The site on this target, a GNAT-family acetyltransferase from Actinomycetes, posed a mixed chemical problem. It presented strand backbone available for hydrogen bonding, leucines that favor burial, glycine-rich loops and scattered charges, mostly arginines. A binder had to cover the nonpolar surface without leaving buried polar groups unpaired.

Target sequence: MPTITRLSAADFRDSVKELADLLVGVVDDGFSLGFLEPFDQAAAVTWWEAREAAVADGGLVVWAAHGPDGIVGTVSLALEAKPNGRHRAEIVKLMVHRDARGQGLGRELLATAEHRARLRRRPGRPPRGRQLLLQATRLTK

Starting sequence of the 78-residue minibinder: DEEEEVQFTMYEDPHSLGDQTYYILEPDDGEKYSEEELEEIFKQAKKMIMKELGVKKVILVDIDPENGSIFMIAQKKN

Folding the sequences together gives this model.
Amino acid sequence: MPTITRLSAADFRDSVKELADLLVGVVDDGFSLGFLEPFDQAAAVTWWEAREAAVADGGLVVWAAHGPDGIVGTVSLALEAKPNGRHRAEIVKLMVHRDARGQGLGRELLATAEHRARLRRRPGRPPRGRQLLLQATRLTK
Amino acid sequence: DEEEEVQFTMYEDPHSLGDQTYYILEPDDGEKYSEEELEEIFKQAKKMIMKELGVKKVILVDIDPENGSIFMIAQKKN
């Protein structure tokens, strides 16, 4: 399991290229929509750089999962204090590198961000899930 | 090997209120699924939710063969 750490503002700045590589790599492959592509590394770097101020002032908390070859996953928590004393917490940009899939990293990243958001924890469980009937070729047992 | 009907339950993450919604799919039978099986299941689920929810894009985030789980994102905007 890759190691998940919260990025300081300095760590975030030093990680922008790796985060951009991850972002480009997770854009859905099934891609035919010209206006959604091309999404290149330079655009991804610019996008992440624009978040640095929010990381520095605590409005955006970013975690990175570190594998042997660099950052292989990330999740962010956007935090906003409201004037009425309420807070908003939104989980954004959950990503797992395709080569790091299958280890439960997505679950661990999501759980990390949810734990940090606990001050805005909902008092109950969300509604029941939606059932899907699917077809699968069971290859191994 | 033969194709069979399987039942999964899709849950929405409660903190996904921005322009992306995070979904988790888990098998109702609680069994393990191979990476290949989960990718096949993801493709079917993607088509179903794009049509039913009217979303334009669904992204695979991760799979968890030990728990048969699929993590994905539906984008609410184009």

All structures and binding outcomes here were predicted by computation, and none came from an assay. Each mutant was made from, and compared with, the template, meaning the best binder up to that point.

## Mutant 1: V61Y+D62Q

Against the template, the predicted binding of V61Y+D62Q was judged far worse. In binder strand 3, Val61 had rested on target Leu94, while Asp62 had hydrogen-bonded to the backbone of target Gly102, Leu105 and Gly106. A carboxylate suits such a spot at the start of a helix, so its loss may have mattered, but the mutant gave no reliable pose and neither substitution could be singled out.

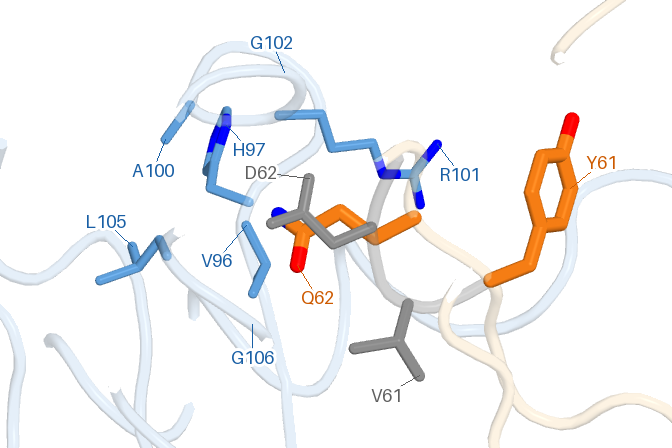
V61Y+D62Q overlaid on the template's pose near target Val96, Arg101, Gly102 and Gly106, with old side chains gray, new ones orange and target residues blue. Only one of the repeated predictions is pictured each time, with dashes for its possible hydrogen bonds; some don't hold up in repeat predictions, and the text doesn't count them.

## Mutant 2: E37Q

The E37Q mutant roughly kept its predicted affinity and was not adopted. Glu37, in binder helix 1, had formed a salt bridge with target Arg138, which neutral Gln37 only grazed. Binder Glu31 also lost its bridge to that arginine, while binder Glu2 gained a backbone bond to it. These charge pairs appeared replaceable.

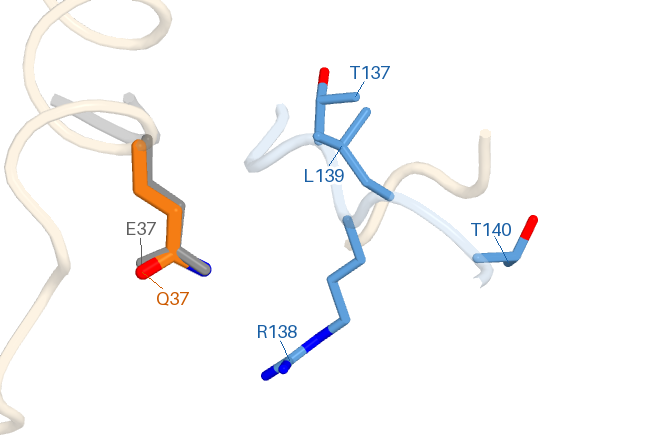
E37Q beside target Thr137, Arg138 and Leu139.

## Mutant 3: H15E+L17D+I59G+I63V

The binder bearing H15E+L17D+I59G+I63V was predicted to engage the target more tightly, and became the template. In a binder loop, Glu15 kept the histidine's backbone bond to target Ile91, and Asp17 gained a backbone hydrogen bond with target Arg88, where leucine had made little contact. In binder strand 3, Gly59 brushed target Phe31, and Val63 lost the isoleucine's backbone bond to target Gly102. Better loop anchoring may have helped, though no substitution was tested alone.

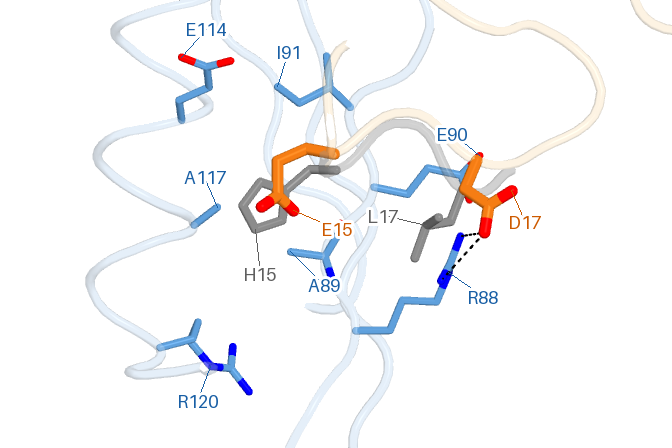
H15E+L17D near target Arg88, Glu90, Ile91 and Glu114.

## Mutant 4: V6L+E35Q+I73Q

With V6L+E35Q+I73Q in place, modelled engagement of the target improved, and all three were carried forward. Leu6, in binder strand 1, retained the backbone bond to target Leu134 without valine's packing. Binder Gln35, in helix 1, eased away from target Gly102, and position 73, in binder strand 4, moved from target Leu33 and Phe35 to Phe31. These contacts did not clearly explain the gain.

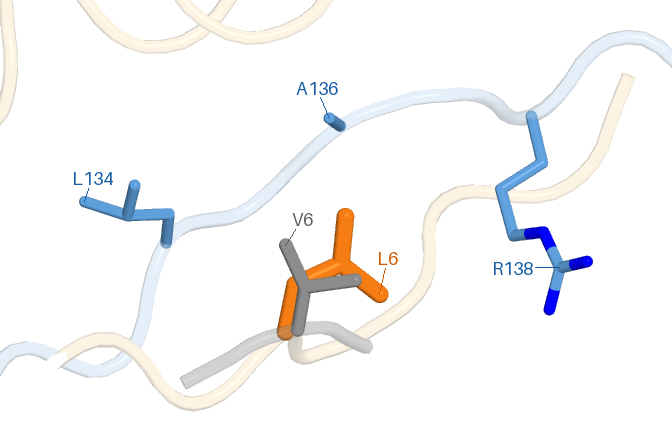
V6L alongside target Leu134, Ala136 and Arg138.

## Mutant 5: E15L+Q44L+F71D

For E15L+Q44L+F71D, binding was expected to be weaker than the template's. Binder Leu15 gave up a salt bridge that glutamate had by then made with target Arg121, and Leu44, in binder helix 1, lost a hydrogen bond to the backbone of target Thr137. In binder strand 4, Phe71 had lain against target Arg107 and Leu110, whereas Asp71 hardly reached that helix. Any of these losses could have contributed.

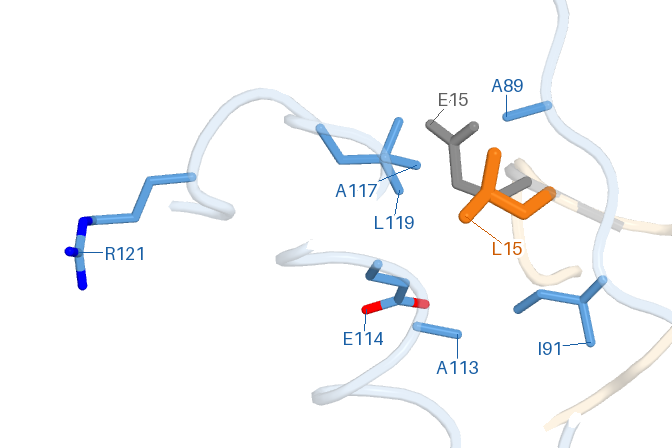
E15L among target Ile91, Glu114, Ala117 and Arg121.

## Mutant 6: E12K

The computed binding of E12K was judged better, making it the new template. Position 12, in binder strand 1, only skimmed target Pro127 with either side chain, so direct contacts offered no explanation. The charge reversal might have eased repulsion within the acidic binder.

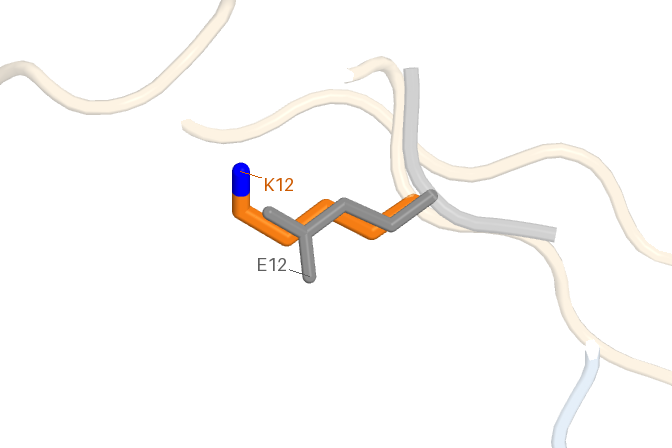
E12K, with no target residue near enough to draw.

## Mutant 7: M10Q+S16Y+Q73F

The M10Q+S16Y+Q73F mutant lost much of its predicted affinity, and its pose shifted. Met10, in binder strand 1, had paired with the backbone of target Arg130 and leaned on target Leu132, but Gln10 held no stable contact. Binder loop residue Tyr16 reached target Arg88, and binder Phe73 stayed on target Leu33. A polar amide beside leucine plausibly loosened the strand, though that change was not isolated.

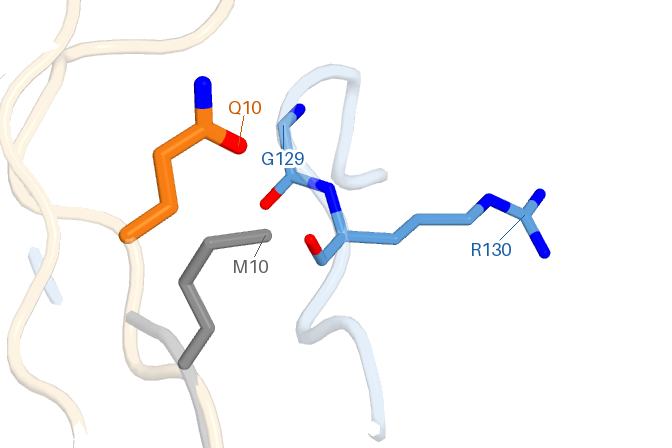
M10Q near target Gly129 and Arg130, with the old binder overlaid on the new pose.

## Mutant 8: F8N

The binder bearing F8N was predicted to hold the target far less tightly. Phe8, midway along binder strand 1, had bonded backbone to backbone with target Leu132 and packed against target Leu134. Asn8 kept neither contact, and the binder took a different pose. Since asparagine offers the same backbone groups, the ring probably held the pairing in place through burial and its preference for strands.

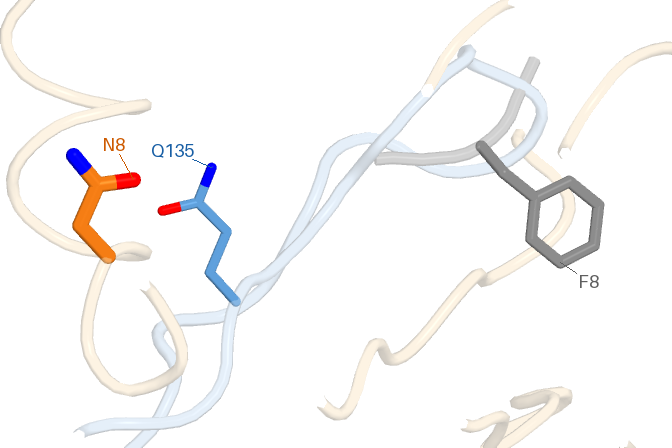
F8N near target Gln135, with the old binder overlaid on the new pose.

## Mutant 9: E3K+E5D

With E3K+E5D in place, the target was engaged about as well in the model, and the template stood. Near the binder's N-terminus, Lys3 kept contact with target Ala136 but not Gln135, while binder Asp5 preserved the glutamate's hydrogen bond to target Gln135. This end seemed tolerant of changes in charge and length.

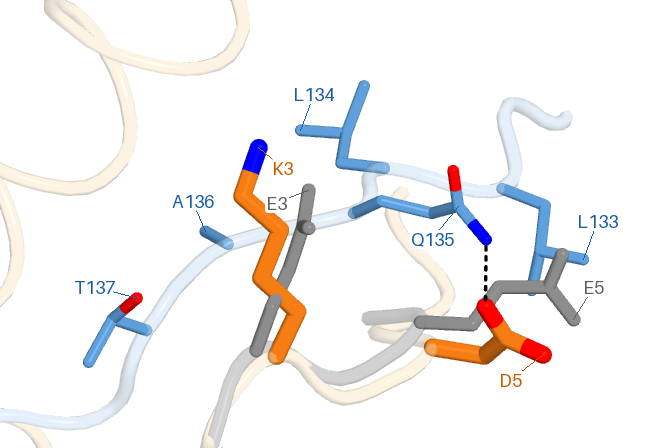
E3K+E5D along target Leu133, Gln135 and Ala136.

## Mutant 10: M10W+D13H+P14N+K32E

For M10W+D13H+P14N+K32E, expected binding was weaker. Binder Trp10 maintained methionine's contacts with target Arg130 and Leu132. In the binder's loops, His13 replaced a like-charge approach to target Glu114 with a hydrogen bond, Asn14 made no lasting contact, and Glu32 kept a backbone bond to target Arg138. However, binder Glu15 came away from target Ile91, suggesting that the loop had been disturbed, perhaps by losing its rigid proline.

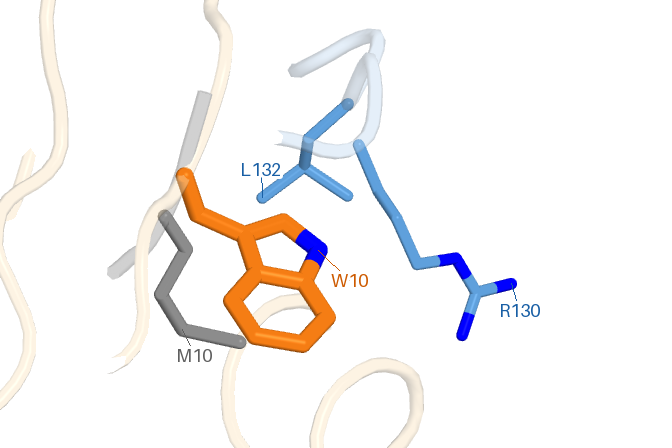
M10W beside target Arg130 and Leu132.

## Mutant 11: D64W+P65T

The predicted binding of D64W+P65T was judged far worse, and no dependable pose emerged. Asp64, in binder strand 3, had formed a salt bridge with target Arg107, and the adjoining Pro65 had sat against target Gly102. Lost charge, added bulk and a looser turn were all possible causes.

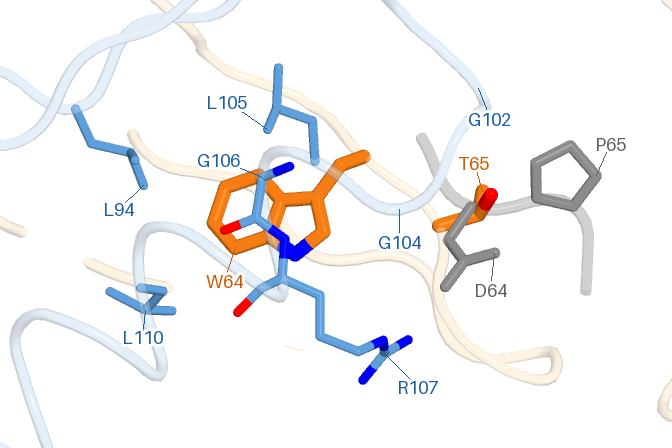
D64W+P65T overlaid on the template's pose near target Gly102, Gly104 and Arg107.

## Mutant 12: E39D+A45M+K57R

The E39D+A45M+K57R mutant suffered a large drop in predicted affinity. Binder Asp39 remained peripheral, and binder Arg57 lost lysine's packing against target Leu33. In binder helix 1, Ala45 had fitted against target Leu134, and Met45 extended to target Ala136 as well. Binder strand 1 slipped two residues in register, its Phe8 now pairing with target Leu134. Crowding by methionine was a plausible but unproven cause.

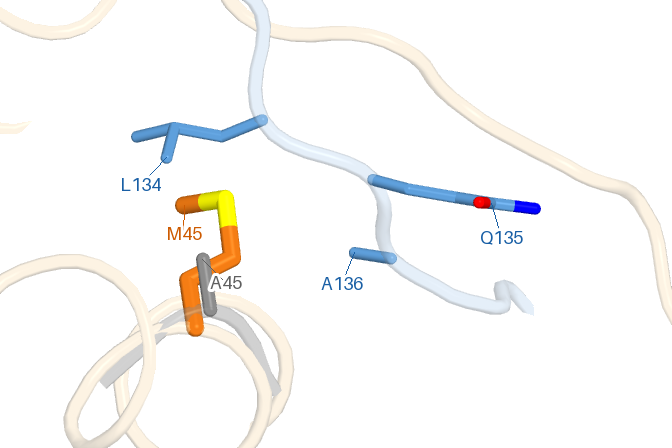
A45M against target Leu134, Gln135 and Ala136.

## Mutant 13: Y22W+D28Y+M48Q+E52M

The binder bearing Y22W+D28Y+M48Q+E52M was modelled as binding far less tightly. Tyr22, in binder strand 2, had hydrogen-bonded to the backbone of target Lys93 and Leu94, whereas Trp22 offered only packing, against target Ile91 and Leu110. Binder Tyr28 settled on target Gln131. In binder helix 1, Gln48 put a polar group by target Leu134, and Met52 forfeited a salt bridge with target Arg130. The cost could not be assigned to any one substitution.

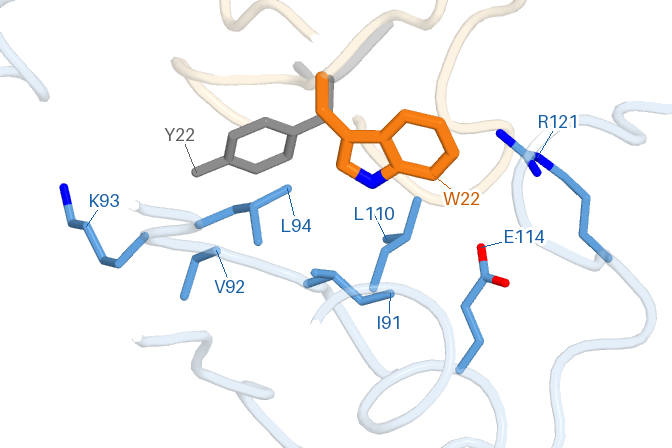
Y22W among target Ile91, Lys93, Leu94 and Leu110.

## Mutant 14: E4W+Y22D

With E4W+Y22D in place, predicted engagement was far poorer, and the pose shifted. The backbone partner of binder position 4 changed from target Ala136 to Leu139. Binder Asp22 lost tyrosine's hydrogen bonds and its packing against target Ile91, Val92 and Leu94. Both replacements of Tyr22 fitted a need for ring and hydroxyl together, although neither was made alone.

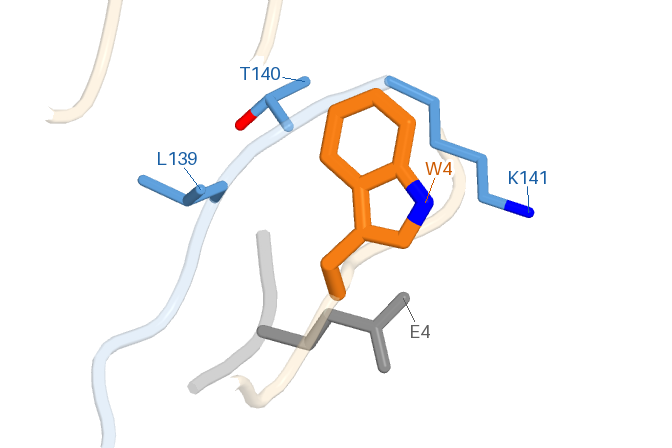
E4W near target Leu139, Thr140 and Lys141, with the old binder overlaid on the new pose.

## Mutant 15: D62T

For D62T, binding was expected to be far weaker. Binder Thr62 still touched target Val96 and Arg101 but lacked aspartate's hydrogen bonds to the backbone of target Gly102 and Gly106. In line with mutant 1, this suggested that a neutral polar group could not stand in for the carboxylate at the target helix's N-terminus.

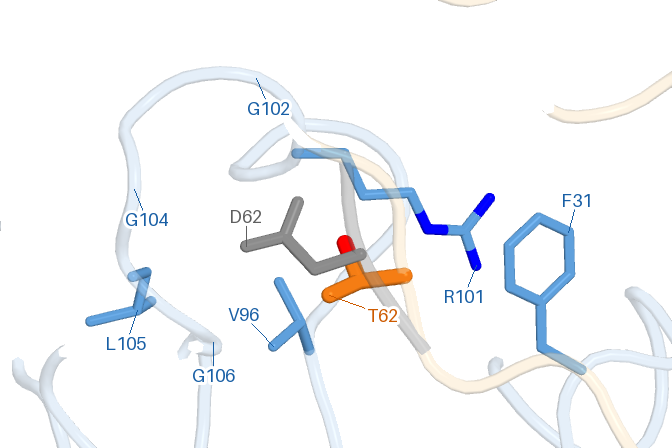
D62T beside target Val96, Arg101, Gly102 and Gly106.

## Mutant 16: E5N+D19N

The computed binding of E5N+D19N was judged better, and both substitutions were kept. Binder Asn5 traded glutamate's contacts with target Gln135 for packing against target Leu133. Binder loop residue Asn19 gained a backbone hydrogen bond with target Glu90, which aspartate had scarcely touched, and binder Gln20 bonded there too. Removing a negative charge near that glutamate may have let the loop approach, though the substitutions were not separated.

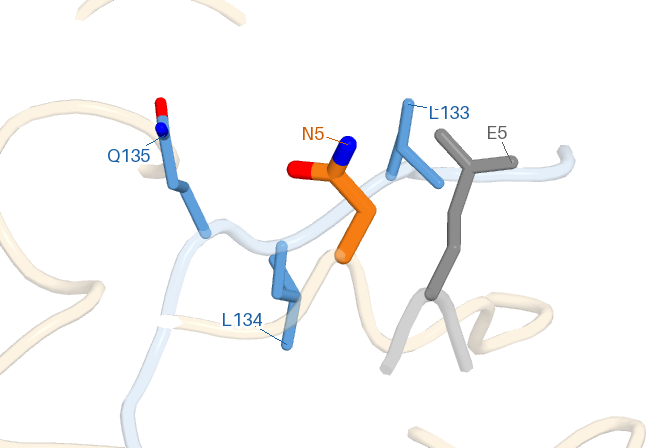
E5N alongside target Leu133, Leu134 and Gln135.

## The final design

Mutant 16 was the overall best, carrying E5N+V6L+E12K+H15E+L17D+D19N+E35Q+I59G+I63V+I73Q. It was predicted to bind far better than the starting binder, with a confidently modelled interface.

Final sequence: DEEENLQFTMYKDPESDGNQTYYILEPDDGEKYSQEELEEIFKQAKKMIMKELGVKKVGLVDVDPENGSIFMQAQKKN

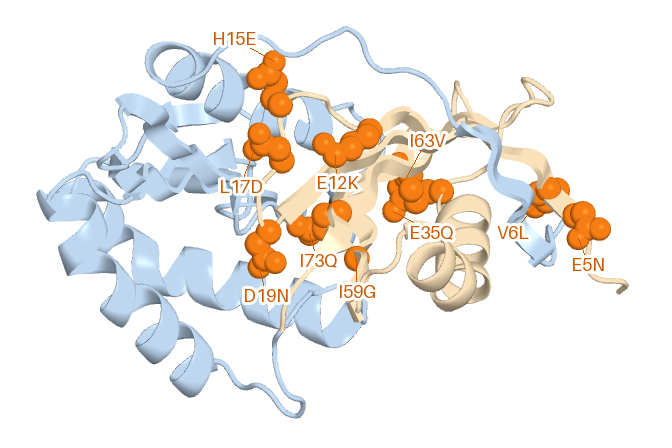
The whole final complex, with the target pale blue, the binder pale orange and side chains that differ from the start as orange spheres.

## What the target wanted

The predictions favored a binder strand whose positions 4, 6, 8 and 10 paired with the backbone of target Ala136, Leu134, Leu132 and Arg130, respectively. Single substitutions gave the clearest support to a large hydrophobe, binder Phe8, against target Leu134, and to a carboxylate, binder Asp62, at the backbone around target Gly102 and Gly106. Binder Lys12 was also preferred, without an evident contact.

Combined substitutions pointed more tentatively to a binder with a nonpolar residue at 10, tyrosine at 22, a small residue at 45, an aromatic at 71 and a neutral residue at 19. They also supported binder acids at 15, 52 and 64, which in various models paired with target Arg121, Arg130 and Arg107, respectively. The predictions argued against making the binder's hydrophobic anchors polar, removing its carboxylate at 62, or adding bulk that could push its paired strand out of register.